# Minibinder design against the transcriptional regulator AsnC

Target, AsnC from Bdellovibrionota: MQNDDSFTLDKLDIEILRRLQANARTPYQDIADELLISAGTVHGRLAKLKEAGVITGSKFTVDPRMIGLEVTTFIGVNLRSANDLKKTIEIMRGFEEVVEVHYTTGQYGLFVKVMVESTKALHHFLLNKLQTIPEIHSTETFVSLDNPIQREGKLPTI

Starting binder: GNLRPADFYELLDLALAANAQVVIRHQGGVWRLRARFLDENGRTRVVEVDFPPKSTERDIRDWREARRALLAAARAYRARQ

Backbone model:
């Protein structure tokens, strides 16, 4: 990975990012027209942002319920020892049901987001995958009833 | 006998159908399902069922009572939607 120690985000970079985060398929010429710059400038700024690692990719977003992922949970995990953290995360990386893992402060060591098709599938995951991790002392699973807000973090104001 | 895996997720399904706040805890081989919900009379109720490796008579009674309560609550919740 190539680092650019002189890289600095400016207001134009942010305005380009705002439009592409709203729709990654926004034509670069439309961005150029709105911002009163050339399409070449948009291309150059994007190349800079990609090279610096600010832009890491793009993808379609999907509604999990429309593809059958009906049950979402958040699991607080208490490890038997702090030394077990890396091993536990690597085991969890192998579980496709696990979509986020956070190393957190507070009463849990890990806070884990899991998505499955049904409550039967949830129970099977808890018993046959999560429970089999010997490094885990205890877990507490919260079942999500709704996910009414999901979005990217606010872009900085400069 | 014992409470089986199907007894666990049947109760969980009913709790979700009743719009219950559900927490599932695991420690020491015992799974505990706790559900807080609005019952058929509009009053807040909490049920809690343990699923140990070997179920006691109390565990089975608690499951049966929780199932009955959540089923009635689920029907009432659906009627209000």
């Amino acid at each position: 990975m190539q680092n650019d120690d002189s890289f600095t985000l400016d207001k134009l970079d942010i305005e380009i990012l705002r439009r592409l985060q709203a729709n990654a398929r926004t034509p670069y010429q439309d961005i150029a027209d709105e911002l009163l710059i050339s399409a070449g400038t948009v291309h150059g700024r994007l190349a800079k942002l990609k090279e610096a690692g600010v832009i890491t990719g793009s993808k379609f977003t999907v509604d999990p319920r429309m593809i059958g992922l009906e049950v979402t949970t958040f699991i607080g995990v208490n490890l038997r020892s702090a030394n077990d953290l890396k091993k536990t995360i690597e085991i969890m990386r192998g579980f496709e049901e696990v979509v986020e893992v956070h190393y957190t402060t507070g009463q849990y060591g890990l806070f884990v987001k899991v998505m499955v098709e049904s409550t039967k599938a949830l129970h099977h995951f808890l018993l046959n995958k999560l429970q089999t991790i010997p490094e885990i002392h205890s877990t507490e699973t919260f079942v999500s009833l709704d996910n009414p807000i999901q979005r990217e973090g606010k872009l900085p104001t400069i | 006998g014992n409470l089986r895996p199907a007894d666990f997720y049947e109760l969980l399904d009913l709790a979700l159908a009743a719009n219950a706040q559900v927490v599932i805890r695991h420690q020491g081989g015992v799974w505990r399902l706790r559900a807080r919900f609005l019952d058929e009379n509009g009053r807040t109720r909490v049920v809690e069922v343990d699923f140990p490796p070997k179920s006691t008579e109390r565990d089975i009674r608690d499951w049966r009572e929780a199932r009955r309560a959540l089923l009635a609550a689920a029907r009432a919740y659906r009627a209000r939607q």

All structures and binding effects described here were computed, and none was measured.

Variant 1. A20P+R25I replaced a binder loop alanine that grazed target L145 and a first-strand arginine that formed a salt bridge with target E140. It was predicted to bind far worse than the starting design. I25 still touched E140 but could not pair with its charge, and binder V22 and V23 lost contacts. The missing salt bridge or a loop constrained by proline could be responsible.

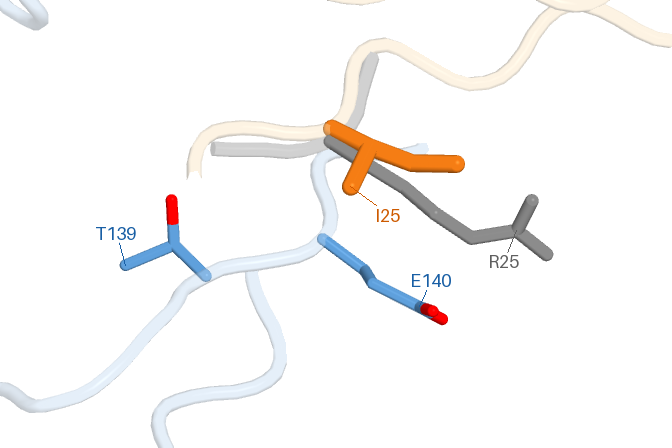
R25I near target T139 and E140, with the old side chain gray, the new one orange and target residues blue. Throughout, dashed lines are the polar contacts of just the one model drawn; the discussion ignores those that don't recur across predictions.

Variant 2. D13N altered a residue in the binder's first helix that lay against target T119 and hydrogen-bonded to it. The modelled interaction got weaker. Asparagine kept both contacts, so they do not explain the result, though aspartate's charge may matter.

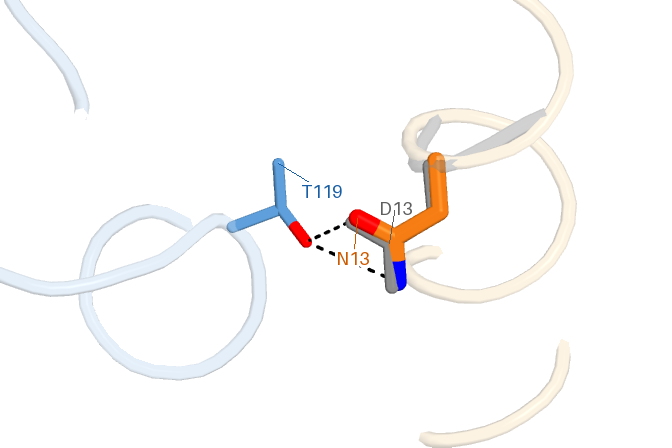
D13N beside target T119.

Variant 3. W31L replaced a second-strand tryptophan that touched target L126, L127 and Q131 and hydrogen-bonded to Q131. By the model, this variant was more likely to bind, and it became the running best. Leucine touched only L127. Binder Y9 gained a backbone hydrogen bond with target T119, while binder Q27 lost its bond to H137. The smaller side chain may have let the binder settle more comfortably.

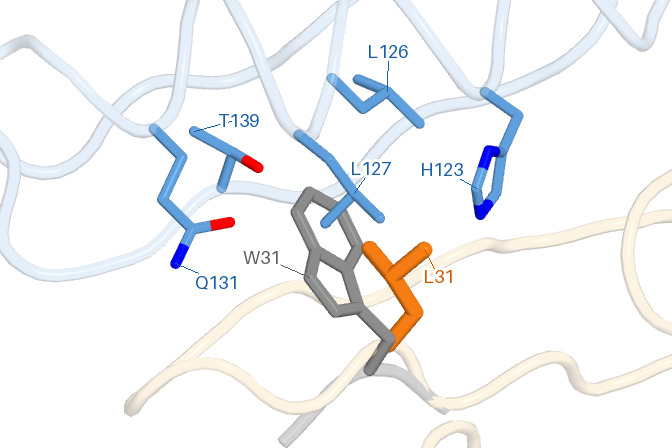
W31L with target H123, L126, L127, Q131 and T139.

Variant 4. P5H+F8N changed two first-helix residues that both rested on target H123. The modelled interaction became much weaker. H5 made no lasting contact and N8 only brushed H123, which binder F51 now touched. Losing nonpolar cover over the histidine is a plausible cause, but the two replacements share any blame.

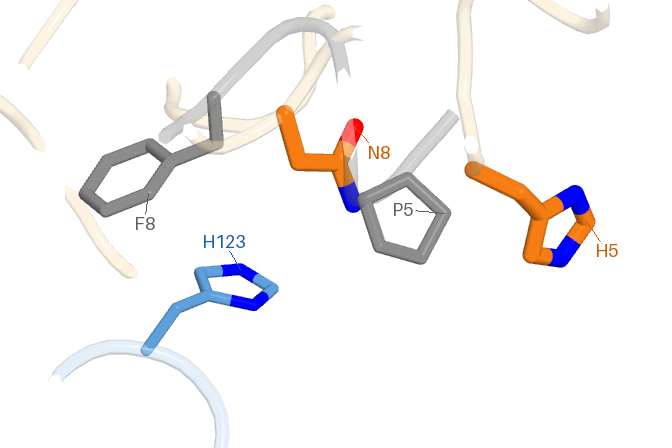
P5H and F8N around target H123.

Variant 5. L12F enlarged a first-helix residue in contact with target T119. It was predicted to bind worse than the running best. Phenylalanine also reached L122 and V143, but binder L16 lost its contact with V143 and Y9 lost its bond with T119. The ring probably crowded its neighbours.

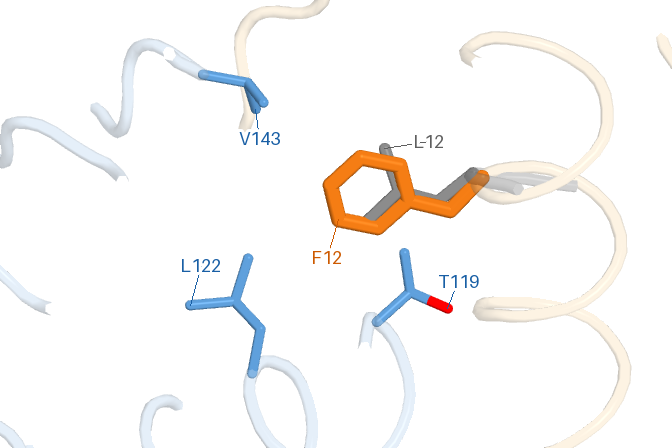
L12F among target T119, L122 and V143.

Variant 6. L16F replaced the first-helix leucine lying on target V143. The model made this variant less likely to bind. F16 touched L145 instead, and binder V22 gained a backbone hydrogen bond with V143. Leucine may simply fit better against the small valine.

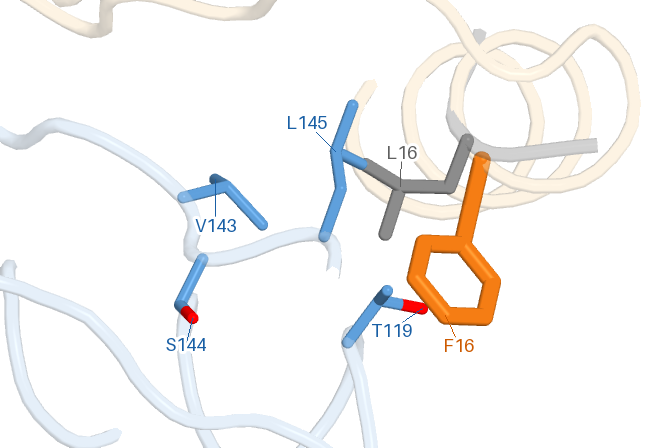
L16F with target T119, V143, S144 and L145.

Variant 7. P5T+V23G changed the proline on target H123 and a first-strand valine on target F142. Predicted binding was far worse. No reliable bound arrangement emerged, so new contacts could not be assigned. Glycine offers no side chain to F142 and tends to destabilize strands, although losing the proline could also account for the result.

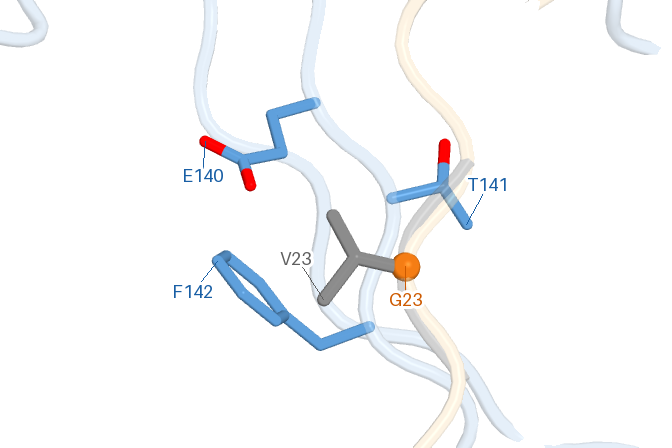
V23G near target E140, T141 and F142.

Variant 8. Y9K+H26F replaced a first-helix tyrosine touching target T119, K120 and H123, and a first-strand histidine hydrogen-bonded to target Q131 and, through the backbone, T139. The variant was much less likely to bind, by the model. K9 touched only K120, bringing like charges together. F26 kept its backbone pairing but could not hydrogen-bond to Q131. Either change could have been costly.

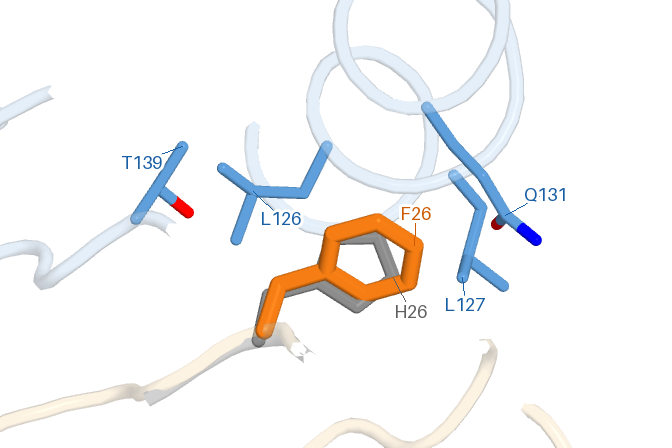
H26F with target L126, L127, Q131 and T139.

Variant 9. Y9L changed only the tyrosine that spanned target T119, K120 and H123. The modelled interaction weakened. Leucine retained K120 and H123 but lost T119, including the hydrogen bond, and binder P5 came off H123. A purely nonpolar side chain may suit this polar patch poorly.

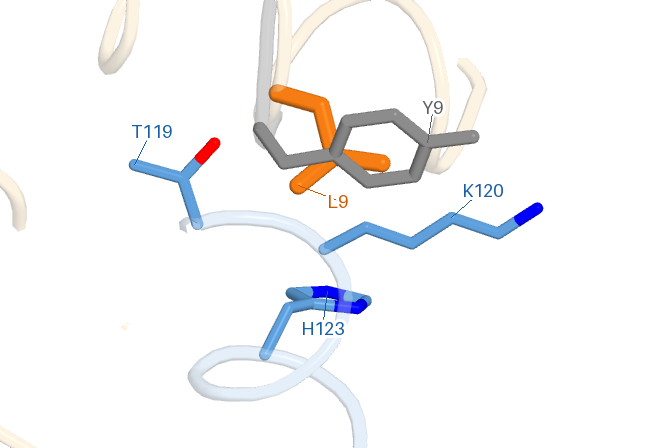
Y9L beside target T119, K120 and H123.

Variant 10. P5L replaced the proline on target H123. On its own, this was predicted to make binding far worse. Leucine still touched H123, while binder Y9 lost its bond with T119. The contacts explain little of so large a drop, and proline's rigid ring may help set the start of the helix.

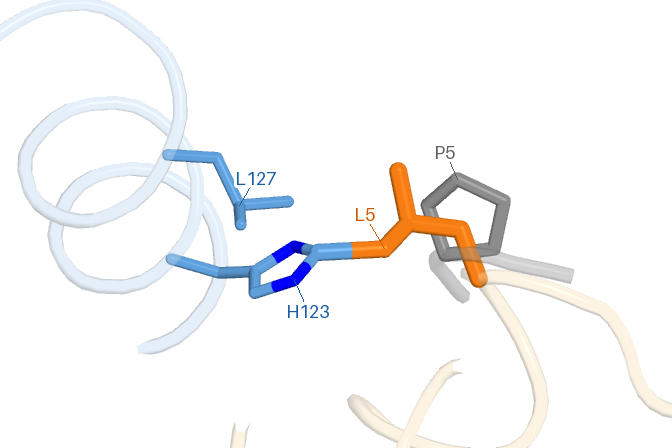
P5L near target H123 and L127.

Variant 11. N19Y+P52A changed two binder loop residues, an asparagine that skimmed target L145 and a proline with no consistent target contact. The modelled interaction got stronger, and both replacements joined W31L in the running best. Y19 lay against L145, whereas A52 still made no lasting contact. An aromatic ring covering the leucine is a plausible benefit, but neither replacement was tried alone.

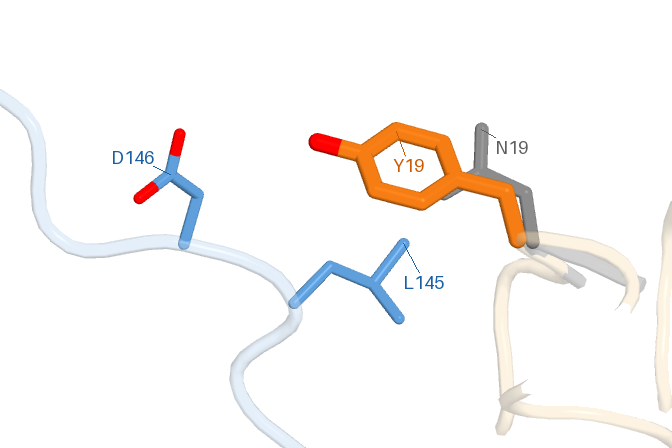
N19Y beside target L145 and D146.

Variant 12. A20K lengthened the loop residue that only grazed target L145. The variant was predicted to bind much worse. Lysine made fuller contact with L145, but binder V22 lost V143 and Y9 lost its bond with T119. Together with variant 1, this suggests that the loop needs a small residue that leaves the adjoining strand undisturbed.

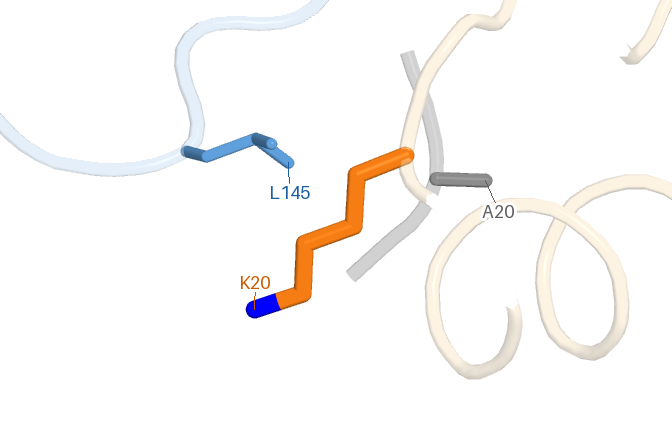
A20K next to target L145.

Variant 13. Y9E+R58E replaced the tyrosine, now touching target T119 and K120, and a second-helix arginine with no regular target contact. The likelihood of binding stayed about the same, by the model, and the running best was kept. E9 touched K120 and hydrogen-bonded to H123. This polar pairing near a positive charge may have offset the loss of T119, though R58E could also have contributed.

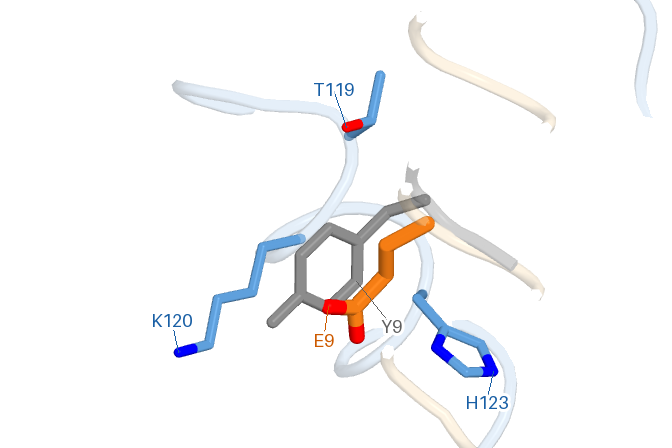
Y9E with target T119, K120 and H123.

Variant 14. L12Q+Q27W changed the leucine on target T119 and a first-strand glutamine that touched target S138 and was again hydrogen-bonded to H137. Predicted binding worsened. Q12 still touched T119, but binder L16 lost V143, and W27 made only glancing contact with H137 and S138. Both a polar residue at 12 and the missing bond at 27 are possible causes.

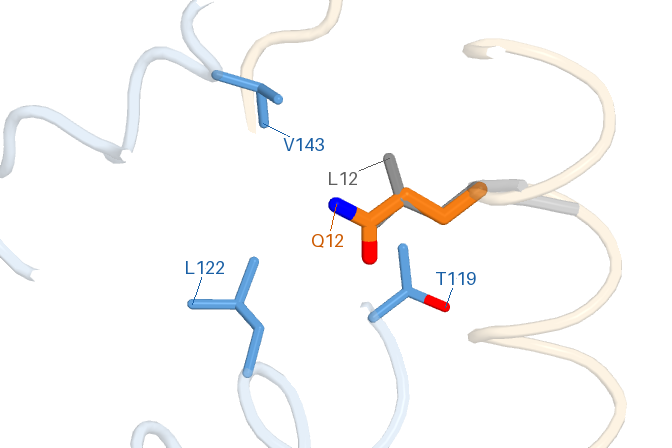
L12Q among target T119, L122 and V143.

Variant 15. P5F+R25E replaced the proline on target H123 and the arginine paired with target E140. The modelled interaction got far weaker. F5 reached L127 as well as H123, while E25 put a negative charge close to E140. Repulsion probably hurt, but replacing P5 alone had already produced a large predicted loss.

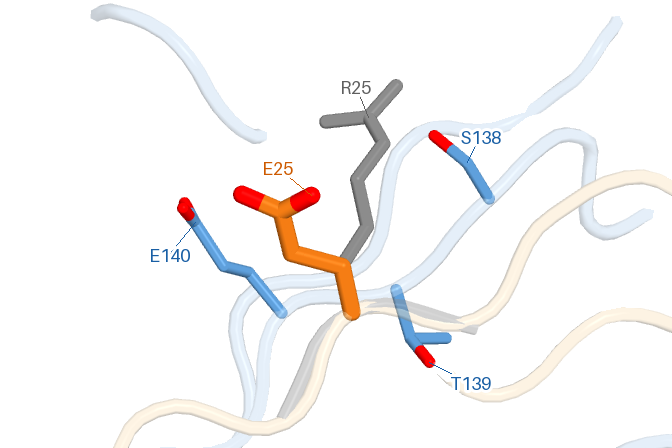
R25E near target S138, T139 and E140.

Variant 16. I24R replaced a first-strand isoleucine that lay on target T141 and paired with its backbone. By the model, binding became far less likely. Arginine kept the pairing, touched L126 and hydrogen-bonded to Q131, while binder H26 lost its own bond to Q131 and its contact with L127. The long charged side chain probably disrupted a largely nonpolar spot.

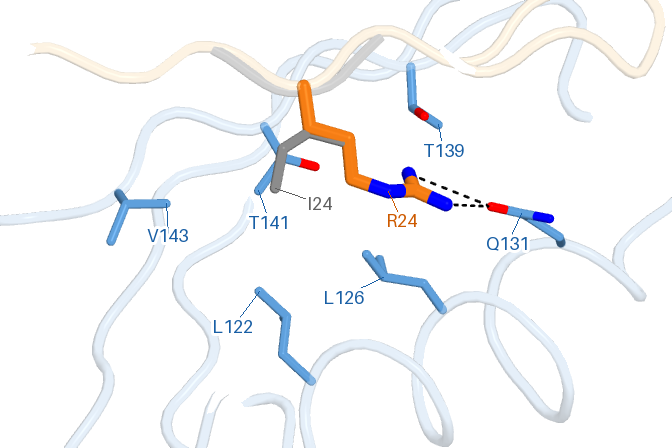
I24R with target L122, L126, Q131, T139, T141 and V143.

Variant 17. H26Y changed the histidine that touched target L127, hydrogen-bonded to Q131 and paired with the T139 backbone. It was predicted to bind about as well as the running best and was not carried forward. Tyrosine preserved all these contacts, suggesting that either ring with a hydrogen-bonding group can serve.

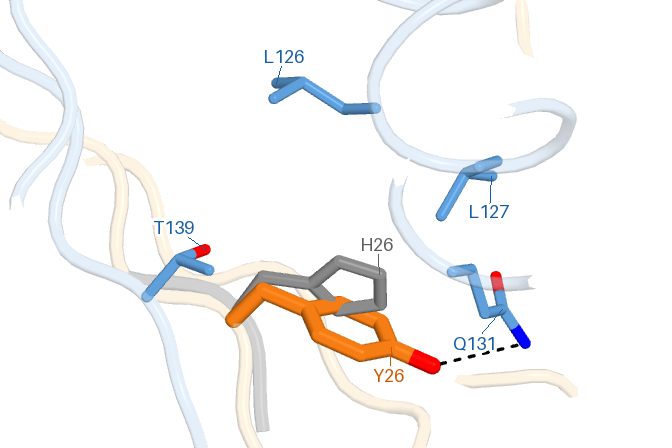
H26Y with target L126, L127, Q131 and T139.

Variant 18. D13L replaced the aspartate hydrogen-bonded to target T119. The modelled interaction was weaker. Leucine touched T119 without the bond. Since asparagine kept the bond and also fell short, the charged carboxylate itself seems to be preferred.

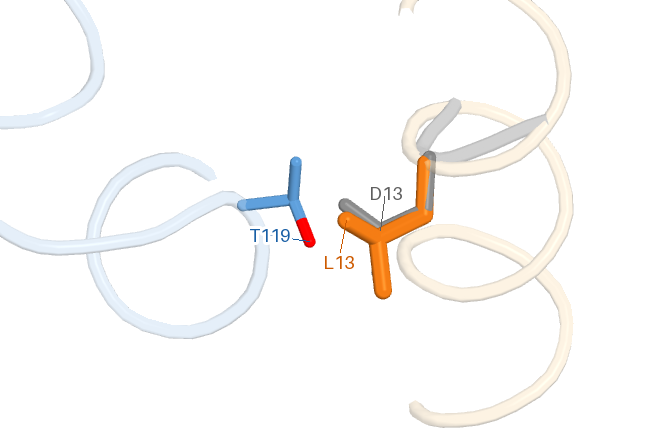
D13L beside target T119.

The best design overall was variant 11, carrying N19Y+W31L+P52A. It was predicted to bind far better than the start, with a confidently modelled interface.

Final binder: GNLRPADFYELLDLALAAYAQVVIRHQGGVLRLRARFLDENGRTRVVEVDFAPKSTERDIRDWREARRALLAAARAYRARQ

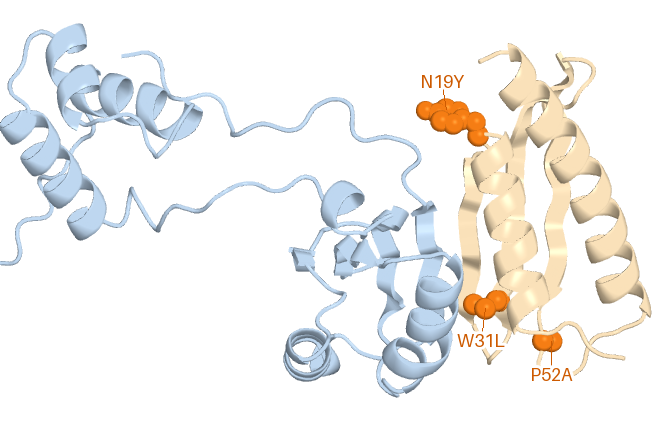
The final complex, with the target pale blue, the binder pale orange and the side chains that differ from the start as orange spheres.

The predictions favored a binder that lays a helix across target T119, K120 and H123 and pairs a strand with target T139 and T141. On the binder's helix, they favored proline at 5, aspartate at 13, and leucine over phenylalanine at 12 and 16. Position 9 did better with tyrosine than leucine and accepted glutamate alongside R58E. F8 also covered H123, but was never changed alone.

On the binder's strands, the predictions favored isoleucine over arginine at 24, histidine or tyrosine at 26 facing target Q131, and leucine over tryptophan at 31 against L127. V23 on target F142, R25 opposite E140 and Q27 at H137 seemed worth keeping, though that evidence came only from paired replacements. In the loop by target L145, alanine was favored at 20, as was tyrosine at 19 together with P52A.

The changes to avoid, by the model, were losing P5, putting long charged side chains at 20 or 24, and probably placing like charges opposite target K120 or E140. Larger side chains that gained contacts while their neighbours lost them were repeatedly predicted to weaken binding.